# Nanobody substitutions against a bacterial 4-carboxymuconolactone decarboxylase

## Target and site

The target was 4-carboxymuconolactone decarboxylase from Bacteria, an enzyme from the pathway by which bacteria break down aromatic compounds. The sequence used may be one domain of the full protein.

Target sequence: MVTRKEFSPRDRSLITITALISTASFEQLQYHMSKAKENGLTKDEVVEAITQLAFYVGWPKAWSAFSAAQEVYKED

The binding site lay mostly on helices. Its centre was aromatic, with F55, W59, W63 and F66 exposed to the binder. Around this centre sat the acidic residues D44 and E48, the basic residues K43 and K74, and polar residues such as T51, Q52, S67 and Q70.

The binder was a nanobody, which reaches its target mainly through three loops, CDR1, CDR2 and CDR3. Residue numbers simply run in sequence along each chain.

Starting binder sequence: EVQLLESGGGLVQAGDSLRLSCAASGRVSDILAMGWFRQAPGKEREFVAAIFRTVDRTYYADSVKGRFTISRDNAKNTVYLQMNSLKPEDTAIYYCAAIGLLNFGDIPAESSYSYWGQGTQVTVSS

Predicted complex (target, then binder):
């Protein structure tokens, strides 16, 4: 397998949580959002991403994702 | 805990312009959107305008569309309401309000807003 540097761990985490939100896979979301935080995604960036997604995947999915973000970033 | 502080209200003549400011402090990362409501004497508080904190989406009540412009400066955690072509009917207490990340409903719905300022008076004389 060839390791590539086109996407950072941060970028890959953003892709992962985007996919989980879009597919309503919320049981996995908090864990992967915690990994996204470890990989450098700030609360503001996650909130922006979820807000952008809401206009495409719908607000019910966004609400669930915001709830996860509140838990993951509760100390921020 | 988010606190909102309005400024910029005052007495103006019909046809004049006025700019309101609302500075947010505290856990501003909990803010999804900020906006303005107004309450004229003897009337229910009504939606005026709102803007999302992190994306370029704005909303306006029909009564102010074309005359009022909402904008933001995220470096200052501040939202502005530019009010042009003011009418006596615009006389009201203007409240800054913010939607948090939980209990989000509809942008014009007062019940969606978890944080409120104390209000600033705008009076438009004929």
């Amino acid at each position: 397998m060839v390791t590539r540097k086109e996407f950072s761990p941060r970028d890959r985490s953003l892709i992962t949580i985007t996919a989980l939100i879009s597919t309503a896979s919320f049981e996995q979301l908090q864990y992967h959002m915690s990994k996204a935080k470890e990989n450098g995604l700030t609360k503001d960036e996650v909130v922006e991403a979820i807000t952008q997604l809401a206009f495409y995947v719908g607000w019910p999915k966004a609400w669930s994702a915001f709830s996860a973000a509140q838990e993951v970033y509760k100390e921020d | 805990e988010v606190q909102l502080l309005e400024s910029g209200g005052g007495l103006v003549q019909a046809g004049d312009s006025l700019r309101l400011s609302c500075a947010a402090s505290g856990r501003v990362s909990d803010i999804l959107a900020m906006g303005w409501f107004r309450q004229a004497p003897g009337k229910e508080r009504e939606f005026v305008a709102a803007i999302f904190r992190t994306v370029d989406r704005t909303y306006y009540a029909d009564s102010v569309k074309g005359r009022f412009t909402i904008s933001r400066d995220n470096a200052k955690n501040t939202v502005y309401l530019q009010m042009n072509s003011l009418k006596p009917e615009d006389t009201a207490i203007y409240y800054c309000a913010a939607i948090g990340l939980l209990n989000f409903g509809d942008i014009p719905a007062e019940s969606s807003y978890s944080y409120w300022g104390q209000g600033t008076q705008v009076t438009v004389s004929s």

Every structure and every outcome below was computed, not measured, so real binding could differ from what is described. Each round applied its substitutions to the current lead, meaning the best design up to that point.

## Round 1: T54P/V55N

T54P/V55N, a pair of neighbouring substitutions in CDR2, was far inferior by the score to the starting design, which remained the current lead. In that design, binder T54 packed against target E48 and binder V55 against target T51. With P54 and N55 the model gave no pose that could be trusted, so the new contacts cannot be read. Swapping greasy valine for polar asparagine may have weakened the packing, but the pair was tested together and the blame cannot be divided.

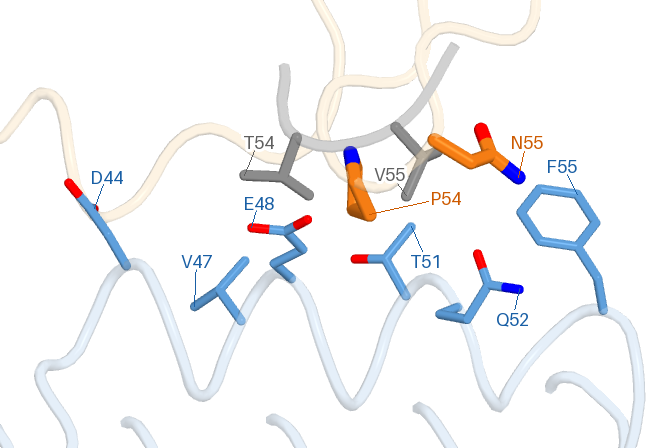
T54P/V55N laid onto the earlier design's pose, with the old side chains in gray, the new ones in orange and target residues D44, V47, E48, T51, Q52 and F55 in blue. In every panel, a dashed line is a polar contact in that particular model; the text follows the consensus of the predictions, so the two can differ.

## Round 2: S29H/L101N

S29H in CDR1 and L101N in CDR3 were combined, and the double variant was predicted to destabilize the complex by a large margin. The current lead stayed as it was. There, binder S29 rested against target K43, while binder L101 filled a patch formed by target V47, F66 and Q70. No reliable pose emerged for the variant. Polar asparagine is probably a poor replacement for leucine beside V47 and F66, though this round alone could not separate the two substitutions.

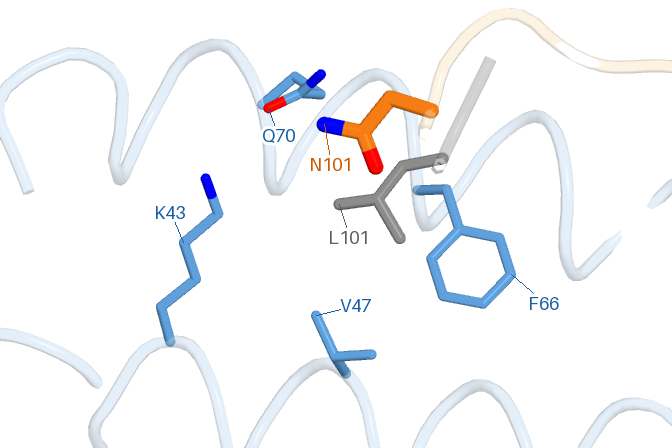
L101N laid onto the earlier design's pose, with target residues K43, V47, F66 and Q70.

## Round 3: S29N/D30G

S29N/D30G changed two adjacent CDR1 residues and was far inferior by the score, so the current lead was kept. Before the change, binder D30 formed a salt bridge with target K43, and binder S29 packed against the same lysine. Glycine has no side chain and cannot carry the negative charge that paired with K43, which may explain much of the loss. The variant's own pose was too uncertain to show what replaced these contacts, and the share owed to S29N is unknown.

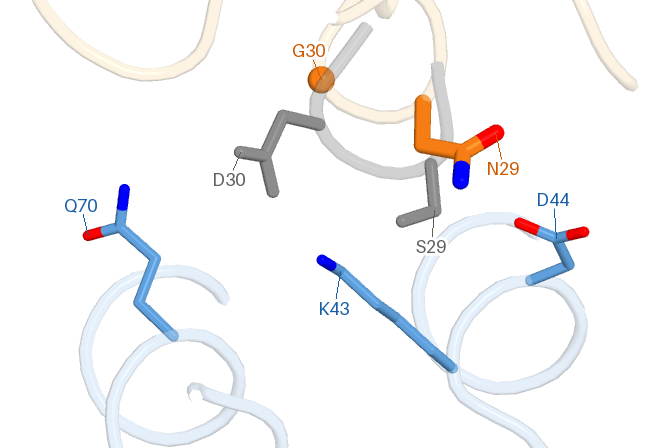
S29N/D30G, with target residues K43, D44 and Q70.

## Round 4: L101N

L101N, now on its own, was again predicted to destabilize the complex strongly, and the current lead did not change. This isolated one half of round 2: the loss of leucine at position 101 was enough for a large drop without any change at S29. Binder L101 had packed against target V47, F66 and Q70, and the model could not place N101 with confidence. The likely reason is that a polar side chain gives up hydrophobic packing there.

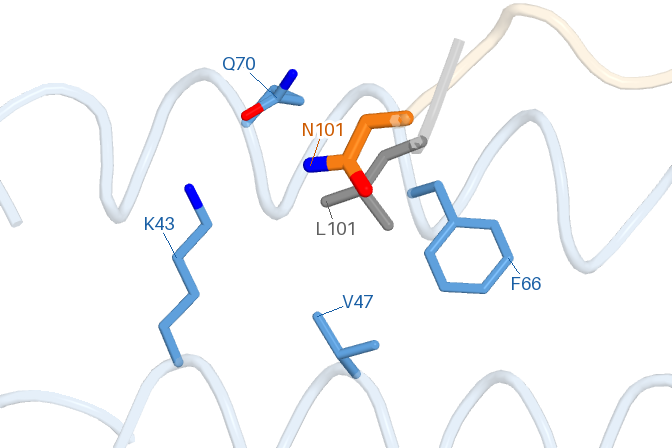
L101N alone, laid onto the earlier design's pose, with target residues K43, V47, F66 and Q70.

## Round 5: R57Y

R57Y in CDR2 was inferior by the score, a plain loss but not among the largest, and the current lead was retained. Binder R57 had packed against target F55. Tyrosine could in principle stack on that ring, yet its pose was not dependable enough to confirm any contact. One possible cause is the loss of arginine's positive charge on a site that includes the acidic residues D44 and E48.

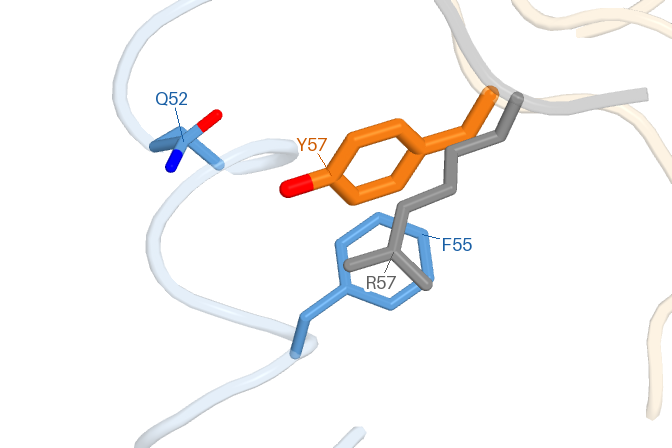
R57Y, with target residues Q52 and F55.

## Round 6: V55L/D106N

V55L in CDR2 and D106N in CDR3 together were superior by the score, and the pair became the current lead. Binder V55 had packed only on target T51; L55 kept that contact and added target F55. Position 106 had no steady contact with the target before or after. Elsewhere, binder L32 lost its packing on target W59. The larger leucine probably covered more of the hydrophobic surface, but D106N was never tested alone, so the gain belongs to the pair.

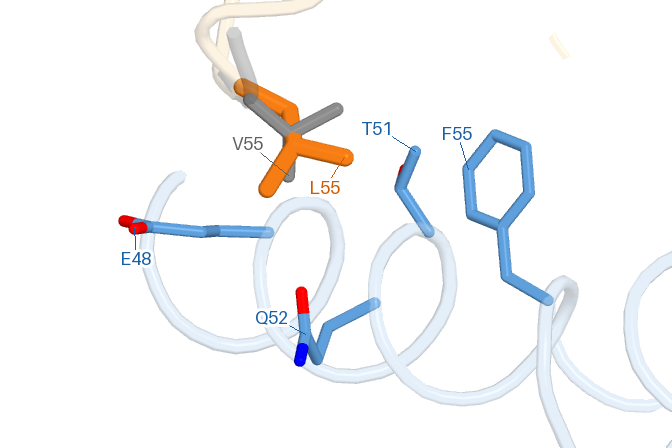
V55L, with target residues E48, T51, Q52 and F55.

## Round 7: L32V

L32V, a trimming of one CDR1 side chain, was predicted to stabilize the complex and was carried forward as the current lead. The contacts alone would not have suggested this. Binder L32 had packed on target T51 and F66, whereas V32 kept only F66, and binder L101 no longer packed on target V47. A smaller side chain may have eased crowding in the loops, but that is a guess the contacts cannot confirm.

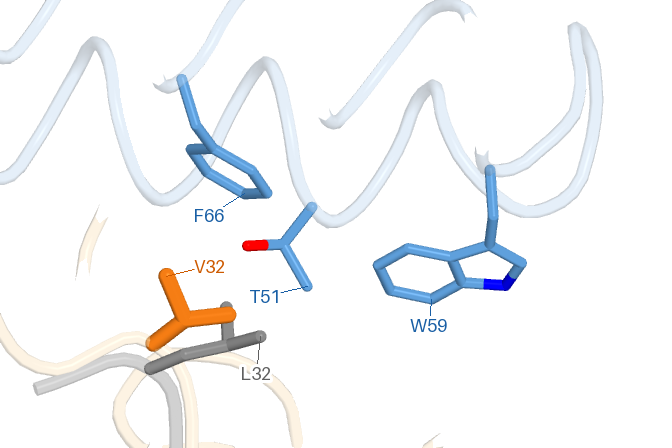
L32V, with target residues T51, W59 and F66.

## Round 8: N103F

N103F placed an aromatic ring in CDR3 and was far inferior by the score, leaving the current lead in place. Binder N103 had made no steady contact with the target, and F103 made only a marginal one with target W63. Meanwhile, the hydrogen bond between binder S29 and target K43 disappeared. The bulky ring seems to have brought little packing in return for its size in this version of the loop.

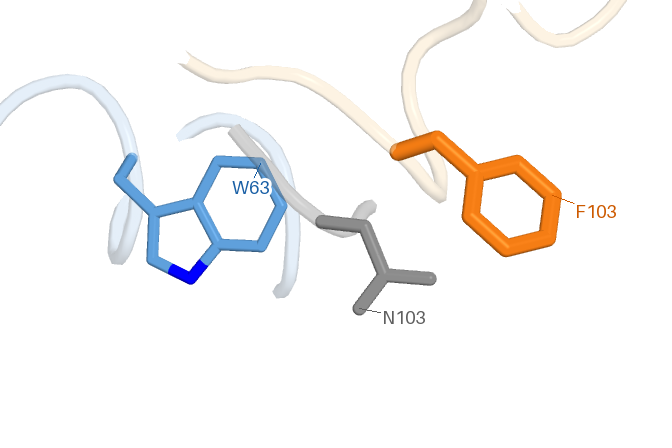
N103F, with target residue W63.

## Round 9: F104D/G105W

F104D/G105W altered two neighbouring CDR3 residues, and the result was predicted to destabilize the complex by a wide margin. The current lead was unchanged. Binder F104 had packed on target W59 and W63, while binder G105 had only grazed W63. The model offered no trustworthy placement for D104 or W105. A charged aspartate is ill suited to replace a phenylalanine between tryptophans, which probably contributed, although the effect of G105W was not separated.

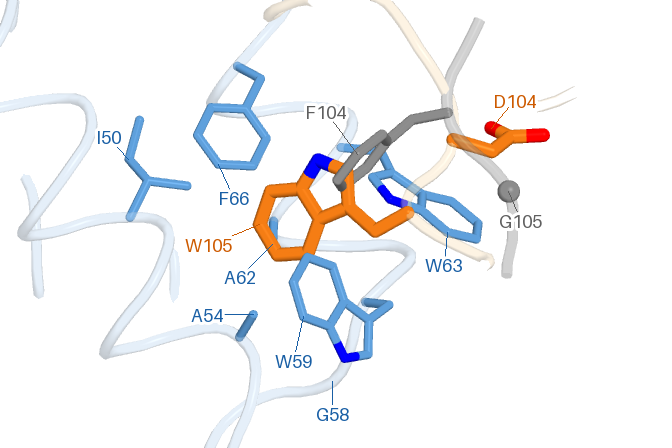
F104D/G105W laid onto the earlier design's pose, with target residues I50, A54, G58, W59, A62, W63 and F66.

## Round 10: L102G

L102G, which removed a whole side chain from CDR3, was superior by the score and became the current lead. Binder L102 had packed on target S67 and Q70; G102 kept only a faint touch on Q70. Losing contacts therefore coincided with a better prediction. Both of those target residues are polar, so a greasy leucine may have gained little from lying against them.

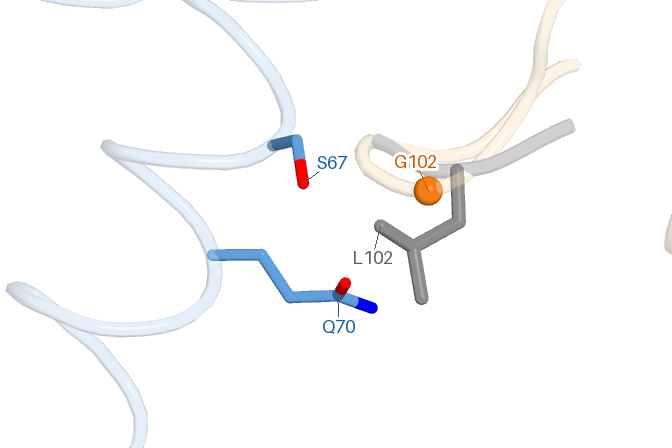
L102G, with target residues S67 and Q70.

## Round 11: R57W

R57W was predicted to destabilize the complex, a plain loss, and was not carried forward. Binder W57 kept the packing on target F55 and added target Q52, so poor contact at position 57 does not explain the result. Nearby, binder L55 gained target E48 and Q52 but gave up F55. As with R57Y, the positive charge was lost, which may matter near the acidic residues of the site.

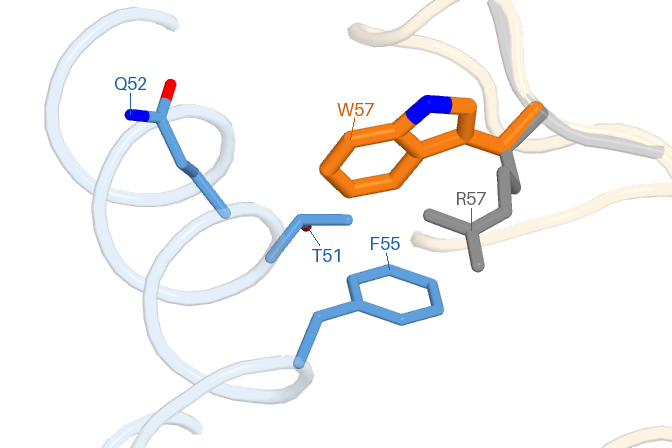
R57W, with target residues T51, Q52 and F55.

## Round 12: L101V/F104Q

L101V/F104Q, a double substitution in CDR3, was inferior by the score, and the current lead stood. Binder V101 still packed on target F66 and Q70, as L101 had. Binder Q104 held on to target W63 but lost the P60 contact made by F104, and the hydrogen bond from binder S29 to target K43 also vanished. Replacing an aromatic ring with a polar chain is a plausible cause, but the two substitutions were not tested apart.

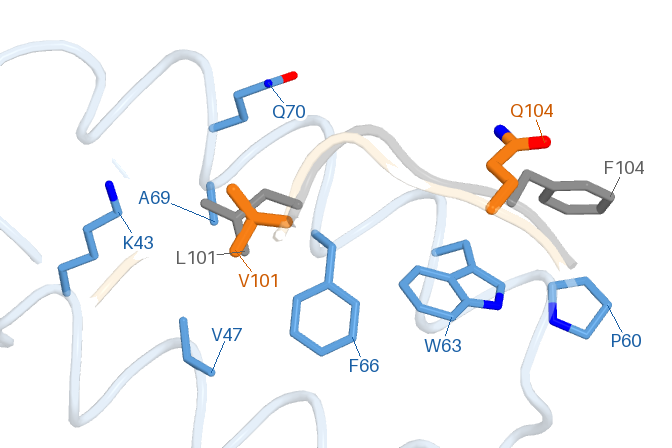
L101V/F104Q, with target residues K43, V47, P60, W63, F66, A69 and Q70.

## Round 13: T54G/R57E

T54G/R57E, both in CDR2, was far inferior by the score, so nothing changed in the current lead. Binder T54 had packed on target E48, and G54 scarcely reached it. Binder E57 still packed on target F55, as R57 had, and binder L55 gained Q52. The more likely trouble was charge: R57E put a negative side chain on a site that already contains D44 and E48. This round could not separate that from the loss of T54.

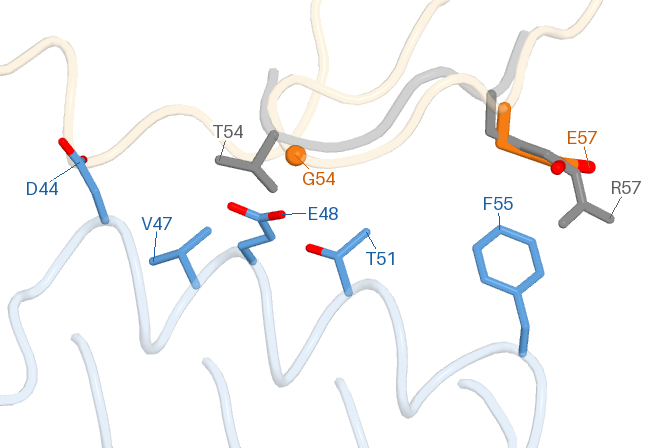
T54G/R57E, with target residues D44, V47, E48, T51 and F55.

## Round 14: R53G

R53G, a single CDR2 substitution, was predicted to destabilize the complex strongly, and the current lead was kept. Binder R53 had formed a salt bridge with target D44. Glycine cannot supply the positive charge, and that is the simplest explanation for the drop. The variant's pose was too unsure to show any compensating contact.

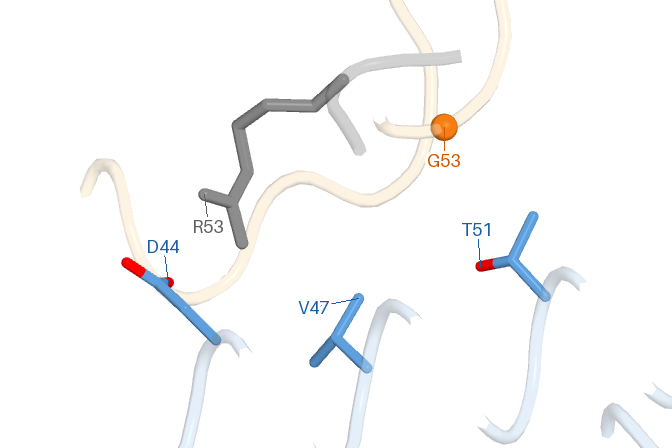
R53G laid onto the earlier design's pose, with target residues D44, V47 and T51.

## Round 15: V32L

V32L reversed the round 7 substitution in a design that now also carried L102G, and it was far inferior by the score. V32 stayed in the current lead. Binder L32 packed on target F66 just as V32 had. Binder L101 gained target V47 and binder F104 gained target W59, while binder I99 lost its packing on target W63 and the backbone of binder G105 lost its hydrogen bond to W63. These mixed shifts do not settle the cause, though they fit the idea that the larger side chain disturbs the neighbouring loops.

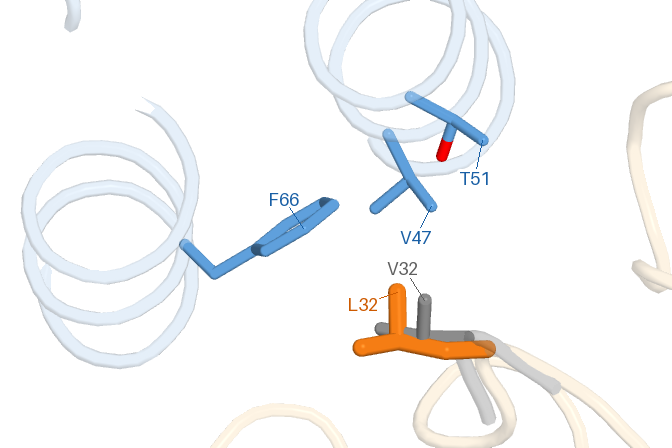
V32L, with target residues V47, T51 and F66.

## Round 16: N103F

N103F was tried again, this time beside G102 instead of L102, and it was superior by the score, becoming the current lead. Binder N103 had packed on target W63. F103 packed on target W59, W63 and F66, while binder I99 lost its contact with W63. An aromatic ring suits this aromatic patch. L102G was the only difference between this background and that of round 8, so the smaller neighbour may have let the ring settle.

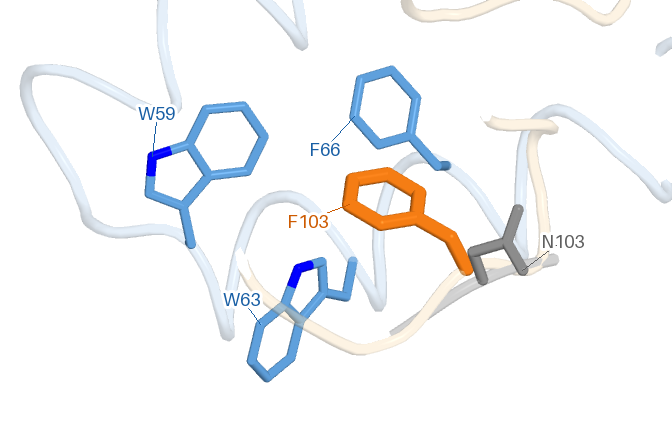
N103F, with target residues W59, W63 and F66.

## Round 17: T54G/R57E

T54G/R57E was repeated on the design carrying F103, and it was again predicted to destabilize the complex by a large margin. The current lead remained. Binder G54 barely met target E48, and binder E57 still packed on target F55. Since that packing survived, the reversed charge at position 57 remained the likelier problem, with the part played by T54G still unresolved.

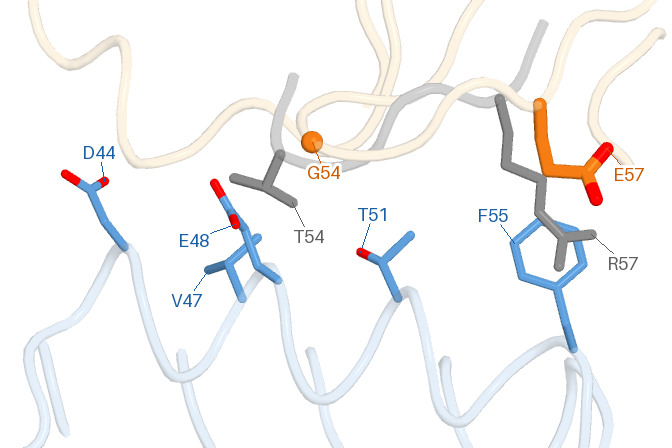
T54G/R57E, with target residues D44, V47, E48, T51 and F55.

## Round 18: R57E

R57E alone was far inferior by the score, and the current lead was not replaced. The single substitution was therefore enough for a large loss without T54G. Binder E57 kept its packing on target F55, and binder L55 gained Q52, but binder F103 lost target F66. Charge reversal near acidic residues is the reason that best fits the rounds at this position.

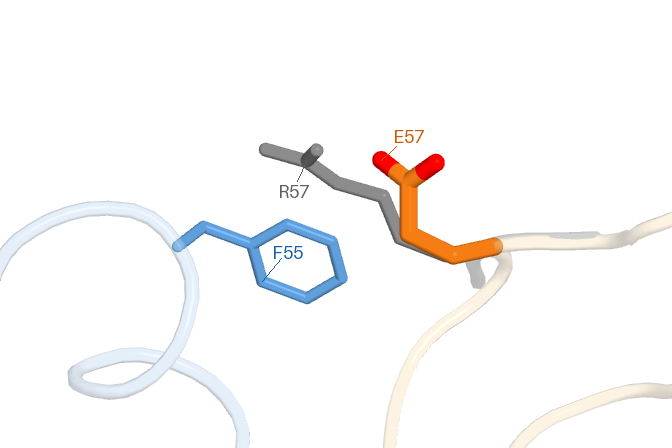
R57E, with target residue F55.

## Final design

The best design overall was the one reached in round 16, carrying L32V, V55L, L102G, N103F and D106N. It was far superior by the score to the starting binder, and its modelled interface was confident.

Final binder sequence: EVQLLESGGGLVQAGDSLRLSCAASGRVSDIVAMGWFRQAPGKEREFVAAIFRTLDRTYYADSVKGRFTISRDNAKNTVYLQMNSLKPEDTAIYYCAAIGLGFFGNIPAESSYSYWGQGTQVTVSS

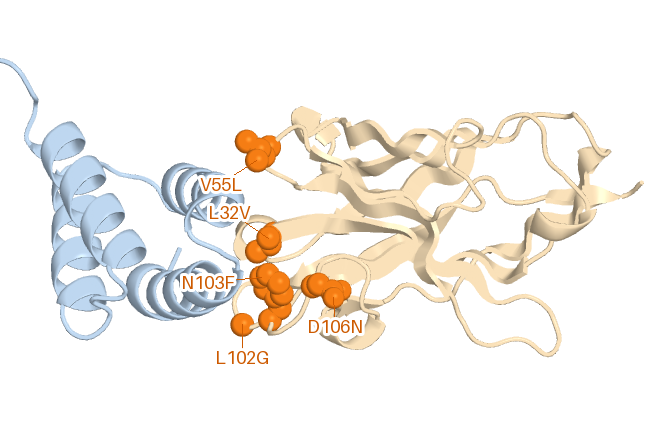
The whole final complex, with the target in pale blue, the binder in pale orange and the side chains that differ from the start as orange spheres.

## What this target wants from a binder

The predictions favor a binder that covers the aromatic centre with hydrophobic side chains and matches the charges around it. In CDR3, F103 and F104 packed on the target's tryptophans, and L101 packed on F66 and Q70. Asparagine at 101 was costly even alone. Polar or charged replacements for F104 also lost, though always alongside another substitution. F103 helped only once position 102 was glycine, so bulk there should be judged together with its neighbour.

In CDR2, the predictions favor arginine at 53, opposite target D44, and arginine at 57, against target F55. Tyrosine, tryptophan and glutamate at 57 all lost, glutamate most heavily. Leucine at 55 looks suitable, with the caution that it arrived with D106N. Position 54 was never tested alone.

In CDR1, valine was preferred to leucine at 32 in both comparisons. D30 is best kept as a partner for target K43, although its removal was tested only together with S29N. Above all, the predictions advise against negative charge near D44 and E48, polar groups in the hydrophobic patch, and the assumption that more contacts always mean a better design.